# Reshaping a minibinder against a Marinomonas DUF4250 protein

The target, a DUF4250 domain-containing protein from Marinomonas, poses a problem of mixed chemistry. Its helical binding surface places methionine, isoleucine and leucine beside polar and charged side chains. A partner has to cover the greasy groups without stranding the polar ones, which give up bonds to water when they are buried.

Target sequence: MNLNNQNIASMDINMLFSIINLKLRNDFSSLSSLCASFEIDEQRLIERLKSGGFHFETKENQFKRDSL

Starting binder, 93 residues: EKKKKMSIKELFKLLKEEVKKELPGEDEEIREKFLEIISWFEEFFVGDDDDDYNEDKYEDILEFIQMNAESYDEDYKDLVEKVLKKVMKEIKQ

Co-folded model of the target and the binder:
Amino acid sequence: MNLNNQNIASMDINMLFSIINLKLRNDFSSLSSLCASFEIDEQRLIERLKSGGFHFETKENQFKRDSL
Amino acid sequence: EKKKKMSIKELFKLLKEEVKKELPGEDEEIREKFLEIISWFEEFFVGDDDDDYNEDKYEDILEFIQMNAESYDEDYKDLVEKVLKKVMKEIKQ
């Protein structure tokens, strides 16, 4: 199954967080390269994960859960 | 002398086998839902051309499977912890 703009909008948010972070940790050196590879709107992905309480940390190349 | 080379396909096979081995404590539905979550991760990883063994990647996958399973219902916690502990042990042998 491929990530795409449709499933980033509808996938369970914890599942999306997990798949994106796994791909970033193991397959892609940047969020932009991941999004380019899957033809995903980077801002849309950031906003989807932000709505679930996650933010991107460039230094670690990972989304992280927002603090309490 | 031990040697262990596990493909990502074999990782998911082992995961599903360990879930099926667990005696249903109370509800087979919990076991079936855990299998469903595992299959979602499998769909995103098995079928890629990336079959190289990678212990750190496999540990990360198991960690995220655990997080996802526990986020659905605390009733899954005991089953999930038991299965993932056994699978983690197999990865590290």

Every structure and every effect on binding described here is computed, and none is measured. Each round makes substitutions in the reference, the best design so far, and is compared with it. Residues belong to the binder unless identified as the target's.

## Round 1: tryptophan in place of Phe41, alanine in place of Asp60

Phe41, in the second helix, rests against the target's Met15, Ser18, Ile19 and Leu22. Asp60, in the third, forms a salt bridge with the target's Arg25.

Carrying both substitutions, the binder is predicted to interact more weakly than the reference. It has no reliable docked position, so new contacts cannot be read. Crowding by tryptophan or loss of the charge pair could be responsible.

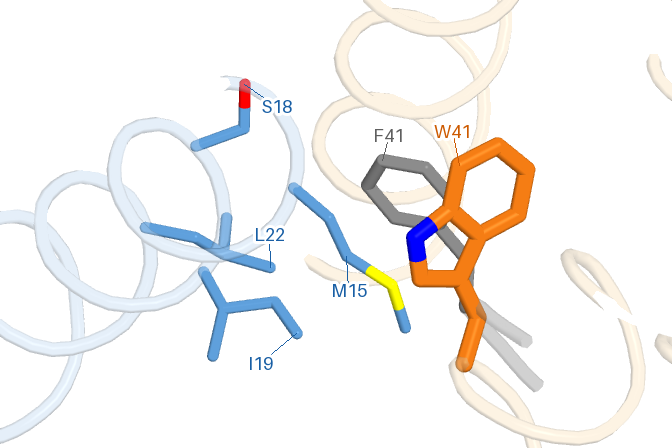
Tryptophan in place of Phe41 near the target's Met15, Ser18, Ile19 and Leu22, with the old side chain gray, the new one orange and target residues blue. Dashes in these pictures mark polar contacts in a single prediction; the text follows the consensus of the predictions, so the two can differ.

## Round 2: tyrosine in place of Glu43, tryptophan in place of Phe64

Glu43, in the second helix, makes a backbone-to-backbone hydrogen bond with the target's Met1. Phe64, in the third, touches the target's Ser18 and Leu22.

The predicted outcome for engagement of the target is a loss, and the binder's placement becomes uncertain. A backbone bond needs no particular side chain, so the added bulk may be at fault, though at which position is unclear.

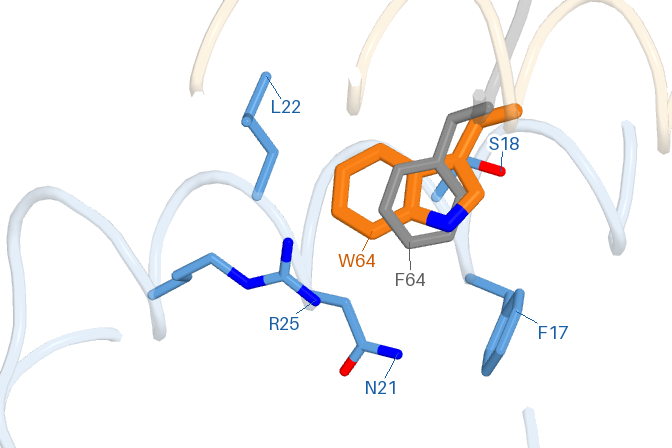
Tryptophan in place of Phe64, with the target's Phe17, Ser18, Asn21, Leu22 and Arg25.

## Round 3: arginine in place of Asn54, glutamate in place of Asn68

Asn54 lies in a loop without lasting target contact. Asn68, in the third helix, touches the target's Asn14 and Met15 and hydrogen-bonds to its Met15 backbone and Ser18.

Against the target, the pair makes for a worse predicted binder, with no dependable binding geometry. An amide both donates and accepts hydrogen bonds, while a carboxylate only accepts. Glutamate may therefore disrupt this network, but the arginine's effect cannot be separated out.

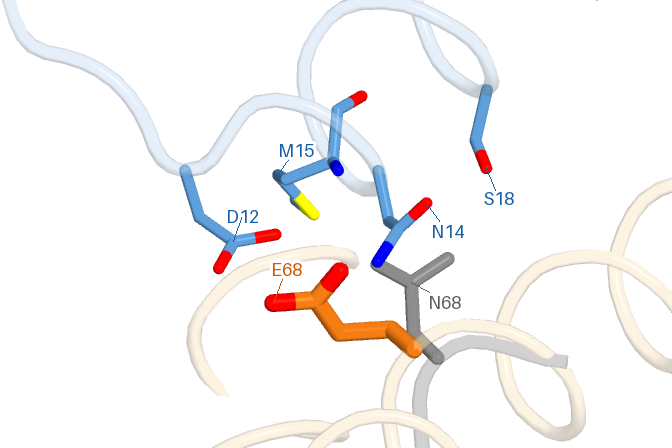
Glutamate in place of Asn68, overlaid on the earlier design's pose, with the target's Asp12, Asn14, Met15 and Ser18.

## Round 4: tyrosine in place of Phe45, lysine in place of Phe64

Phe45, in the second helix, lies against the target's Ile19 and Leu22, and Phe64 shares that leucine.

With these substitutions, the modelled interaction is weaker than that of the reference, and the docking is unresolved. Both add polarity near hydrophobic residues, and lysine may also be repelled by the target's Arg25.

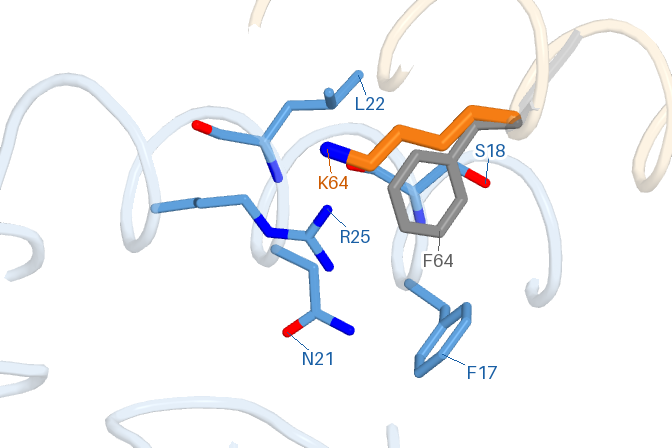
Lysine in place of Phe64, overlaid on the earlier design's pose, with the target's Phe17, Ser18, Asn21, Leu22 and Arg25.

## Round 5: tryptophan in place of Ile61

Ile61, in the third helix, contacts the target's Leu22.

The computed outcome for engagement is essentially no change, and the reference keeps isoleucine. Tryptophan touches the same leucine and gains no new partner, which suggests room for a larger hydrophobic group but little reward for it.

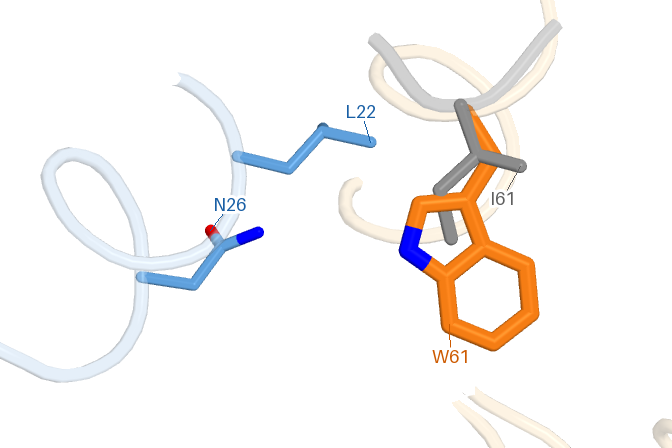
Tryptophan in place of Ile61, with the target's Leu22 and Asn26.

## Round 6: leucine in place of Glu59

Glu59 sits in the third helix and has no persistent contact with the target.

Leucine here makes for a better predicted binder, which becomes the reference. It makes no steady contact either, although Phe45 now reaches the target's Lys23. The contacts do not readily explain the gain. Leucine may stabilize the helix or relieve repulsion among the binder's many acidic residues.

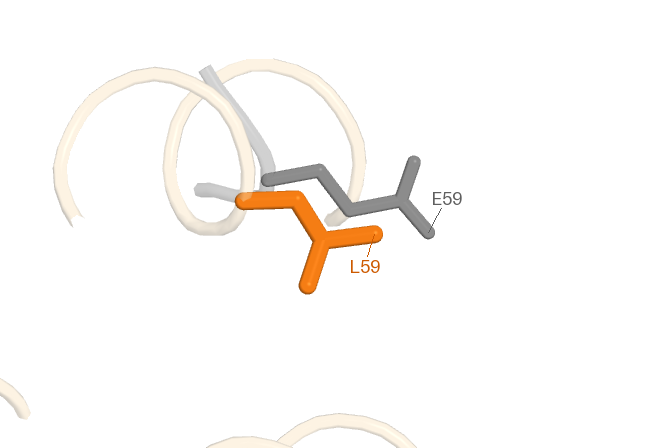
Leucine in place of Glu59, with no target residue close enough to be drawn.

## Round 7: glutamate in place of Asp60, leucine in place of Met67

Asp60 pairs with the target's Arg25, while Met67, farther along the third helix, touches the target's Phe17.

Carrying these substitutions, the binder is expected to interact far more weakly than the reference, and it cannot be placed with confidence. Both changes preserve chemical class, so geometry may matter: glutamate holds its charge farther out, and leucine is branched where methionine is flexible.

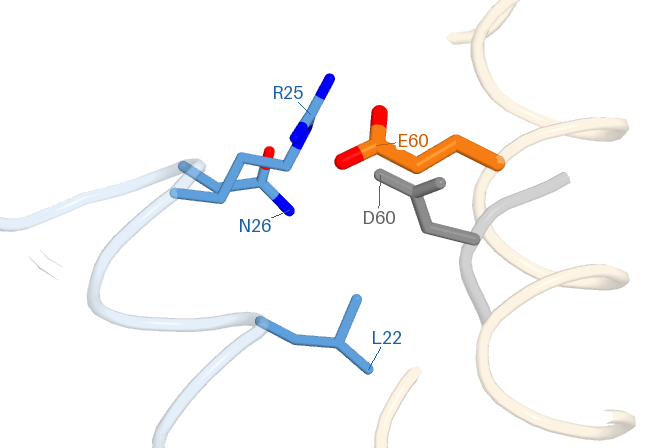
Glutamate in place of Asp60, with the target's Leu22, Arg25 and Asn26.

## Round 8: glutamate in place of Lys57

Lys57, in the third helix, leans against the target's Asn26.

The predicted outcome of this charge reversal is a large loss, leaving no trustworthy bound structure. The target's Asp27 is close by, so a likely reason is that attraction turns into repulsion.

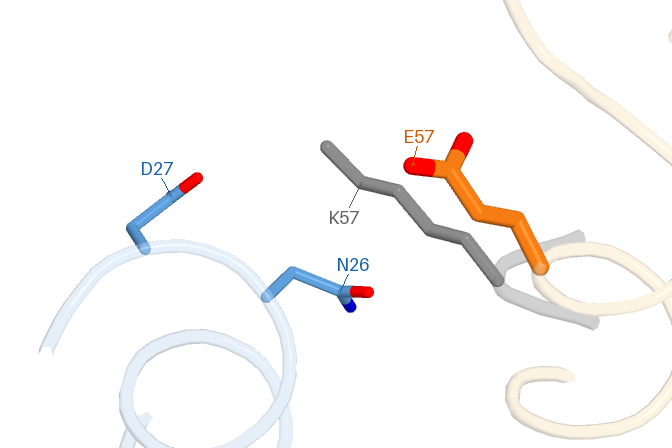
Glutamate in place of Lys57, with the target's Asn26 and Asp27.

## Round 9: tyrosine in place of Phe41, phenylalanine in place of Asp48

Phe41 covers the target's Met15, Ser18, Ile19 and Leu22. The loop residue Asp48, initially salt-bridged to the target's Lys23, only grazes it in this reference.

Together the substitutions make for a far worse predicted binder, whose position is left undetermined. Tyrosine may bury a hydroxyl without a partner, and the loop loses a charge complementary to the lysine. Either could contribute.

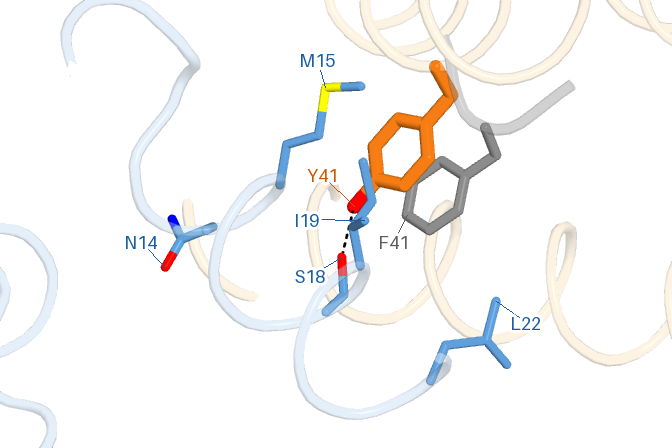
Tyrosine in place of Phe41, with the target's Asn14, Met15, Ser18, Ile19 and Leu22.

## Round 10: tyrosine in place of Phe44, methionine in place of Phe64

Phe44, in the second helix, nestles among the target's Met1, Asn2, Leu3, Asn7, Met11 and Ile19, with a backbone hydrogen bond to its Lys23. Phe64 now touches the target's Phe17, Ser18, Asn21 and Leu22.

The resulting interaction is computed to be weaker than that of the reference. The binder shifts, leaving Tyr44 against the target's Met1 and Met15, and Met64 against its Ser18, Ile19 and Leu22. Asp60 gains the target's Leu22, but Phe41 loses that residue and Ile19, and Glu43 loses its backbone bond. A hydroxyl that fits poorly at position 44 could explain the shift, though methionine may share the blame.

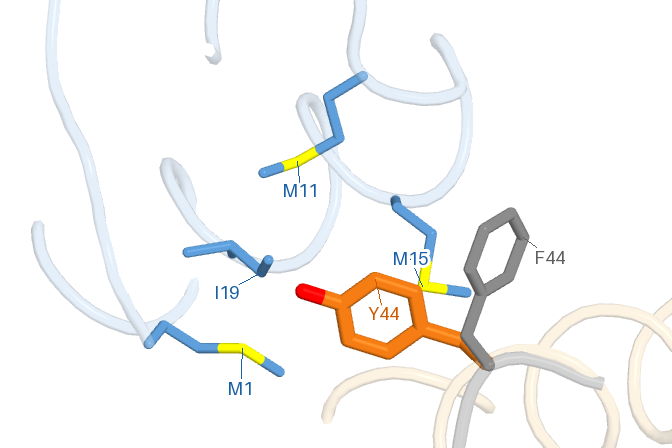
Tyrosine in place of Phe44, with the old binder overlaid on the new pose and the target's Met1, Met11, Met15 and Ile19.

## Round 11: leucine in place of Phe41, tyrosine in place of Phe64

These phenylalanines, on neighboring helices, both contact the target's Ser18 and Leu22.

The modelled outcome for engagement is a large loss, with no convincing docked arrangement. Leucine may underfill the space at position 41, or tyrosine may crowd position 64. Larger, more polar and smaller replacements for Phe41 have now all accompanied predicted losses, but never alone.

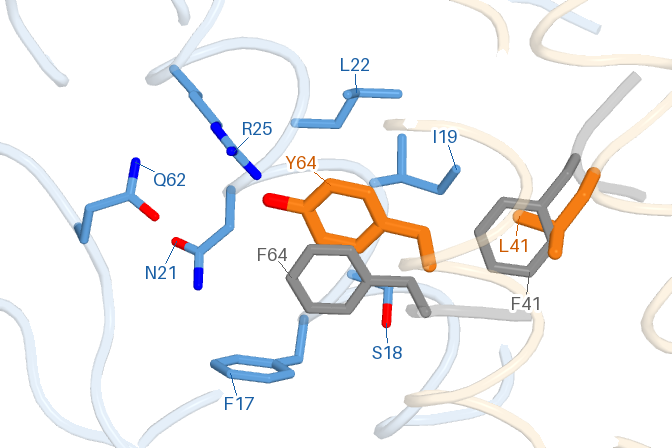
Tyrosine in place of Phe64 and leucine in place of Phe41, with the target's Phe17, Ser18, Ile19, Asn21, Leu22, Arg25 and Gln62.

## Round 12: glutamate in place of Phe64, arginine in place of Ser71

Phe64 spans the target's Phe17, Ser18, Asn21 and Leu22. Ser71, in the same helix, hydrogen-bonds to the target's Asn14.

Against the target, this pair makes for a better predicted binder and becomes the reference. Glu64 still touches the target's Ser18 and Leu22, adding a hydrogen bond to the serine and a salt bridge with its Arg25. Arg71 rests on the target's Asn14, near the like charge of its Arg65. Asp60 gains the target's Leu22, while Met67 loses its Phe17.

Glutamate offers a negative charge that the tryptophan, lysine, methionine and tyrosine tried here lack. It is the likelier source of the gain, although it is not tested alone.

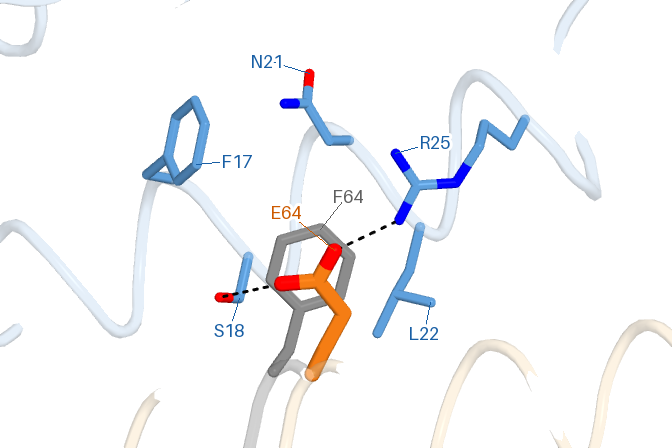
Glutamate in place of Phe64, with the target's Phe17, Ser18, Asn21, Leu22 and Arg25.

## Round 13: tyrosine in place of Phe45

Phe45 touches the target's Ile19, Leu22 and Lys23.

Carrying tyrosine, the binder forms a weaker predicted interaction than the reference. Tyr45 keeps only the lysine contact, and Phe44 loses the target's Asn7. The hydroxyl probably keeps the ring from settling on the hydrophobic surface, which may also bear on round 4.

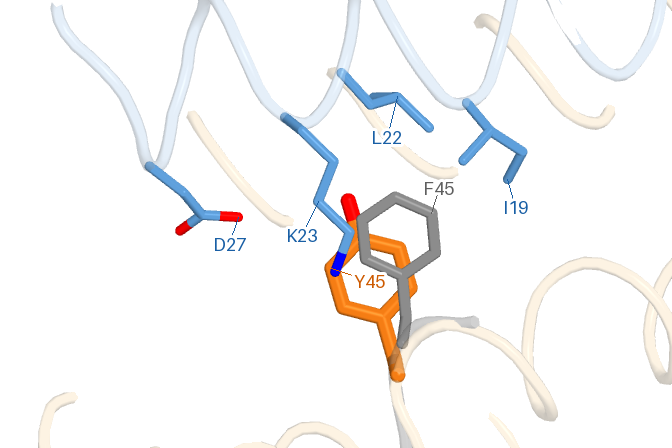
Tyrosine in place of Phe45, with the target's Ile19, Leu22, Lys23 and Asp27.

## Round 14: proline in place of Asp60

Asp60 now touches the target's Leu22, forms a salt bridge with its Arg25 and hydrogen-bonds to its Asn26.

The computed outcome of proline is a large loss of engagement. Pro60 merely touches the arginine, and Glu64 loses its own bridge to it. Trp40 gains the target's Met11, while Phe44 loses its Asn7. Proline removes the charge and probably distorts the helix. Given the alanine and glutamate variants, aspartate's charge and short reach may both matter.

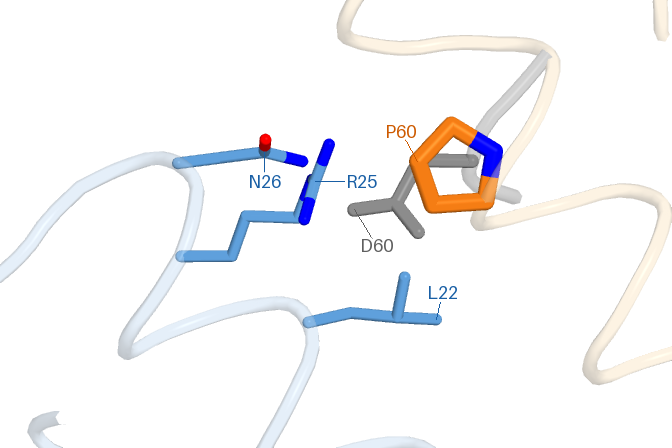
Proline in place of Asp60, with the target's Leu22, Arg25 and Asn26.

## Round 15: leucine in place of Phe44

Phe44 joins the target's first residues to its Asn7, Met11 and Ile19.

Leucine makes for a worse predicted binder. It touches the target's Leu3, Ile19 and Lys23 and keeps the backbone bond, but gives up the rest. Glu43 trades its hydrogen bond to the target's Met1 for simple contact, Phe45 loses the target's Ile19, and Arg71 moves away from its Arg65. Leucine seems too small to fill a site that may need an unadorned aromatic ring.

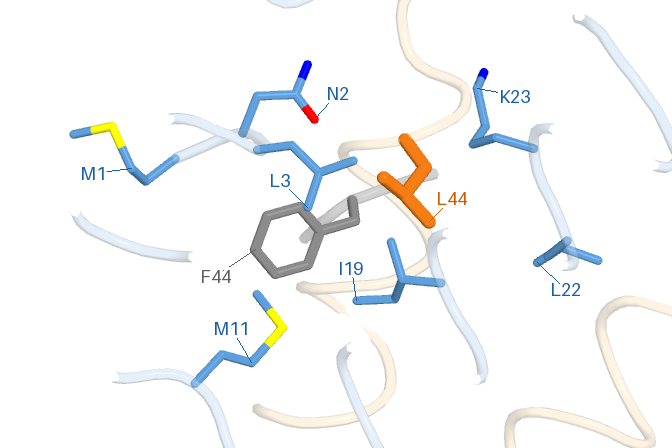
Leucine in place of Phe44, with the target's Met1, Asn2, Leu3, Met11, Ile19, Leu22 and Lys23.

## Round 16: alanine in place of Glu42, lysine in place of Glu43

Glu42, in the second helix, has no lasting target contact. Glu43 bonds to the target's Met1 through the backbone.

With both substitutions, the predicted interaction is stronger, and this design becomes the reference. Lys43 keeps the bond and also lies against the methionine, Ala42 makes no steady contact, and Trp40 gains the target's Met11. Lysine's long hydrocarbon stem may help, as may alanine's helix preference or the reduced negative charge.

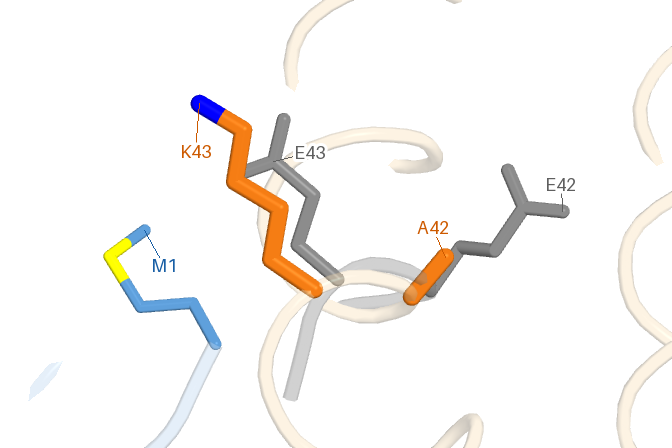
Lysine in place of Glu43 and alanine in place of Glu42, with the target's Met1.

## Round 17: valine in place of Lys43, glutamate in place of Met67

Lys43 touches and hydrogen-bonds to the target's Met1, while Met67 no longer has a regular partner.

The expected outcome for engagement is a loss. Val43 preserves both interactions and Glu67 adds none, but Phe44 loses the target's Met1. These small differences leave the cause unclear. Valine's poor helix preference and the added negative charge are both candidates.

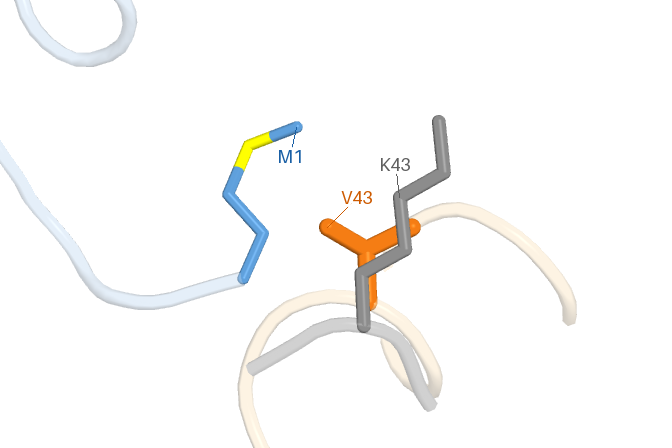
Valine in place of Lys43, with the target's Met1.

## Round 18: threonine in place of Trp40, leucine in place of Phe45

Trp40, in the second helix, touches the target's Met11 and Met15. Phe45 touches its Ile19, Leu22 and Lys23.

Against the target, the two make for a better predicted binder, and both are kept. Thr40 retains only the target's Met15, and Leu45 just brushes its Leu22 and Lys23. Reduced contact does not explain a gain. Smaller side chains may let the helix seat more comfortably, with leucine avoiding the hydroxyl that tyrosine brought, but neither change is isolated.

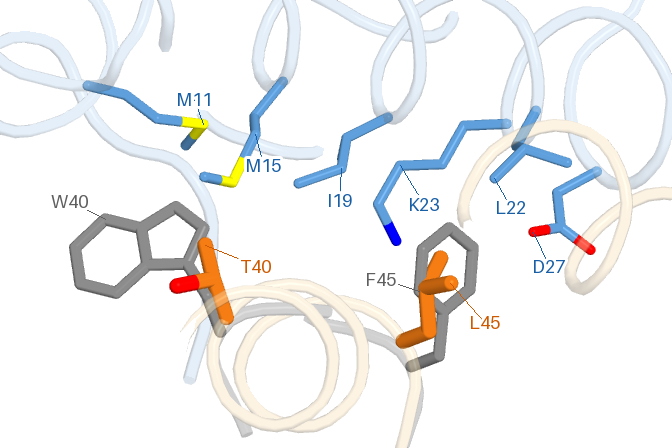
Leucine in place of Phe45 and threonine in place of Trp40, with the target's Met11, Met15, Ile19, Leu22, Lys23 and Asp27.

## What this target wants from a binder

The round 18 design is the best overall, with a confidently modelled interface and far better predicted binding than the start. It carries Thr40, Ala42, Lys43, Leu45, Leu59, Glu64 and Arg71.

Final sequence: EKKKKMSIKELFKLLKEEVKKELPGEDEEIREKFLEIISTFAKFLVGDDDDDYNEDKYLDILEEIQMNAERYDEDYKDLVEKVLKKVMKEIKQ

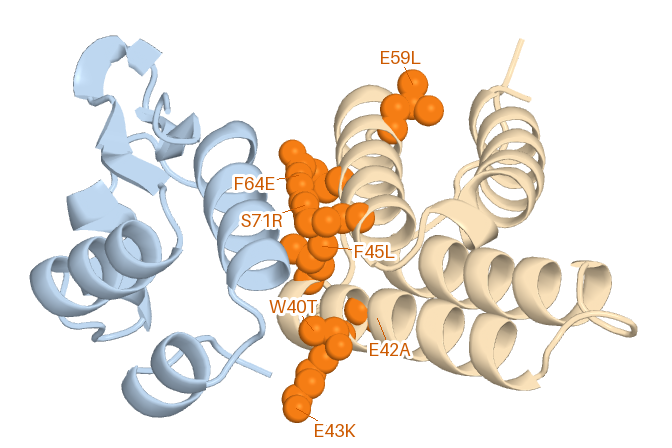
The whole final complex, with the target pale blue, the binder pale orange and side chains that differ from the start as orange spheres.

The predictions favor a hydrophobic center with phenylalanines at 41 and 44, covering the target's Met15, Ile19, Leu22 and N-terminal residues. Ile37, Thr40 and Ile61 support this center, and positions 40 and 45 need not be aromatic. At 43, lysine lies along the target's Met1 while the backbone supplies a hydrogen bond.

Around that center, they favor matched polar groups. Asp60 and Glu64 both pair with the target's Arg25, Lys57 pairs with its Asp27, and the Asn68 amide bonds to its Ser18 and Met15 backbone. Arg71 is accommodated on the target's Asn14 despite a nearby positive charge, and leucine is preferred to glutamate at 59 without touching the target.

The clearest things to avoid, each tested alone, are glutamate at 57, proline at 60, leucine at 44 and tyrosine at 45. Paired substitutions also suggest, less firmly, that the predictions disfavor replacing Phe41 or Asn68, adding a hydroxyl at 44 or lengthening the acid at 60.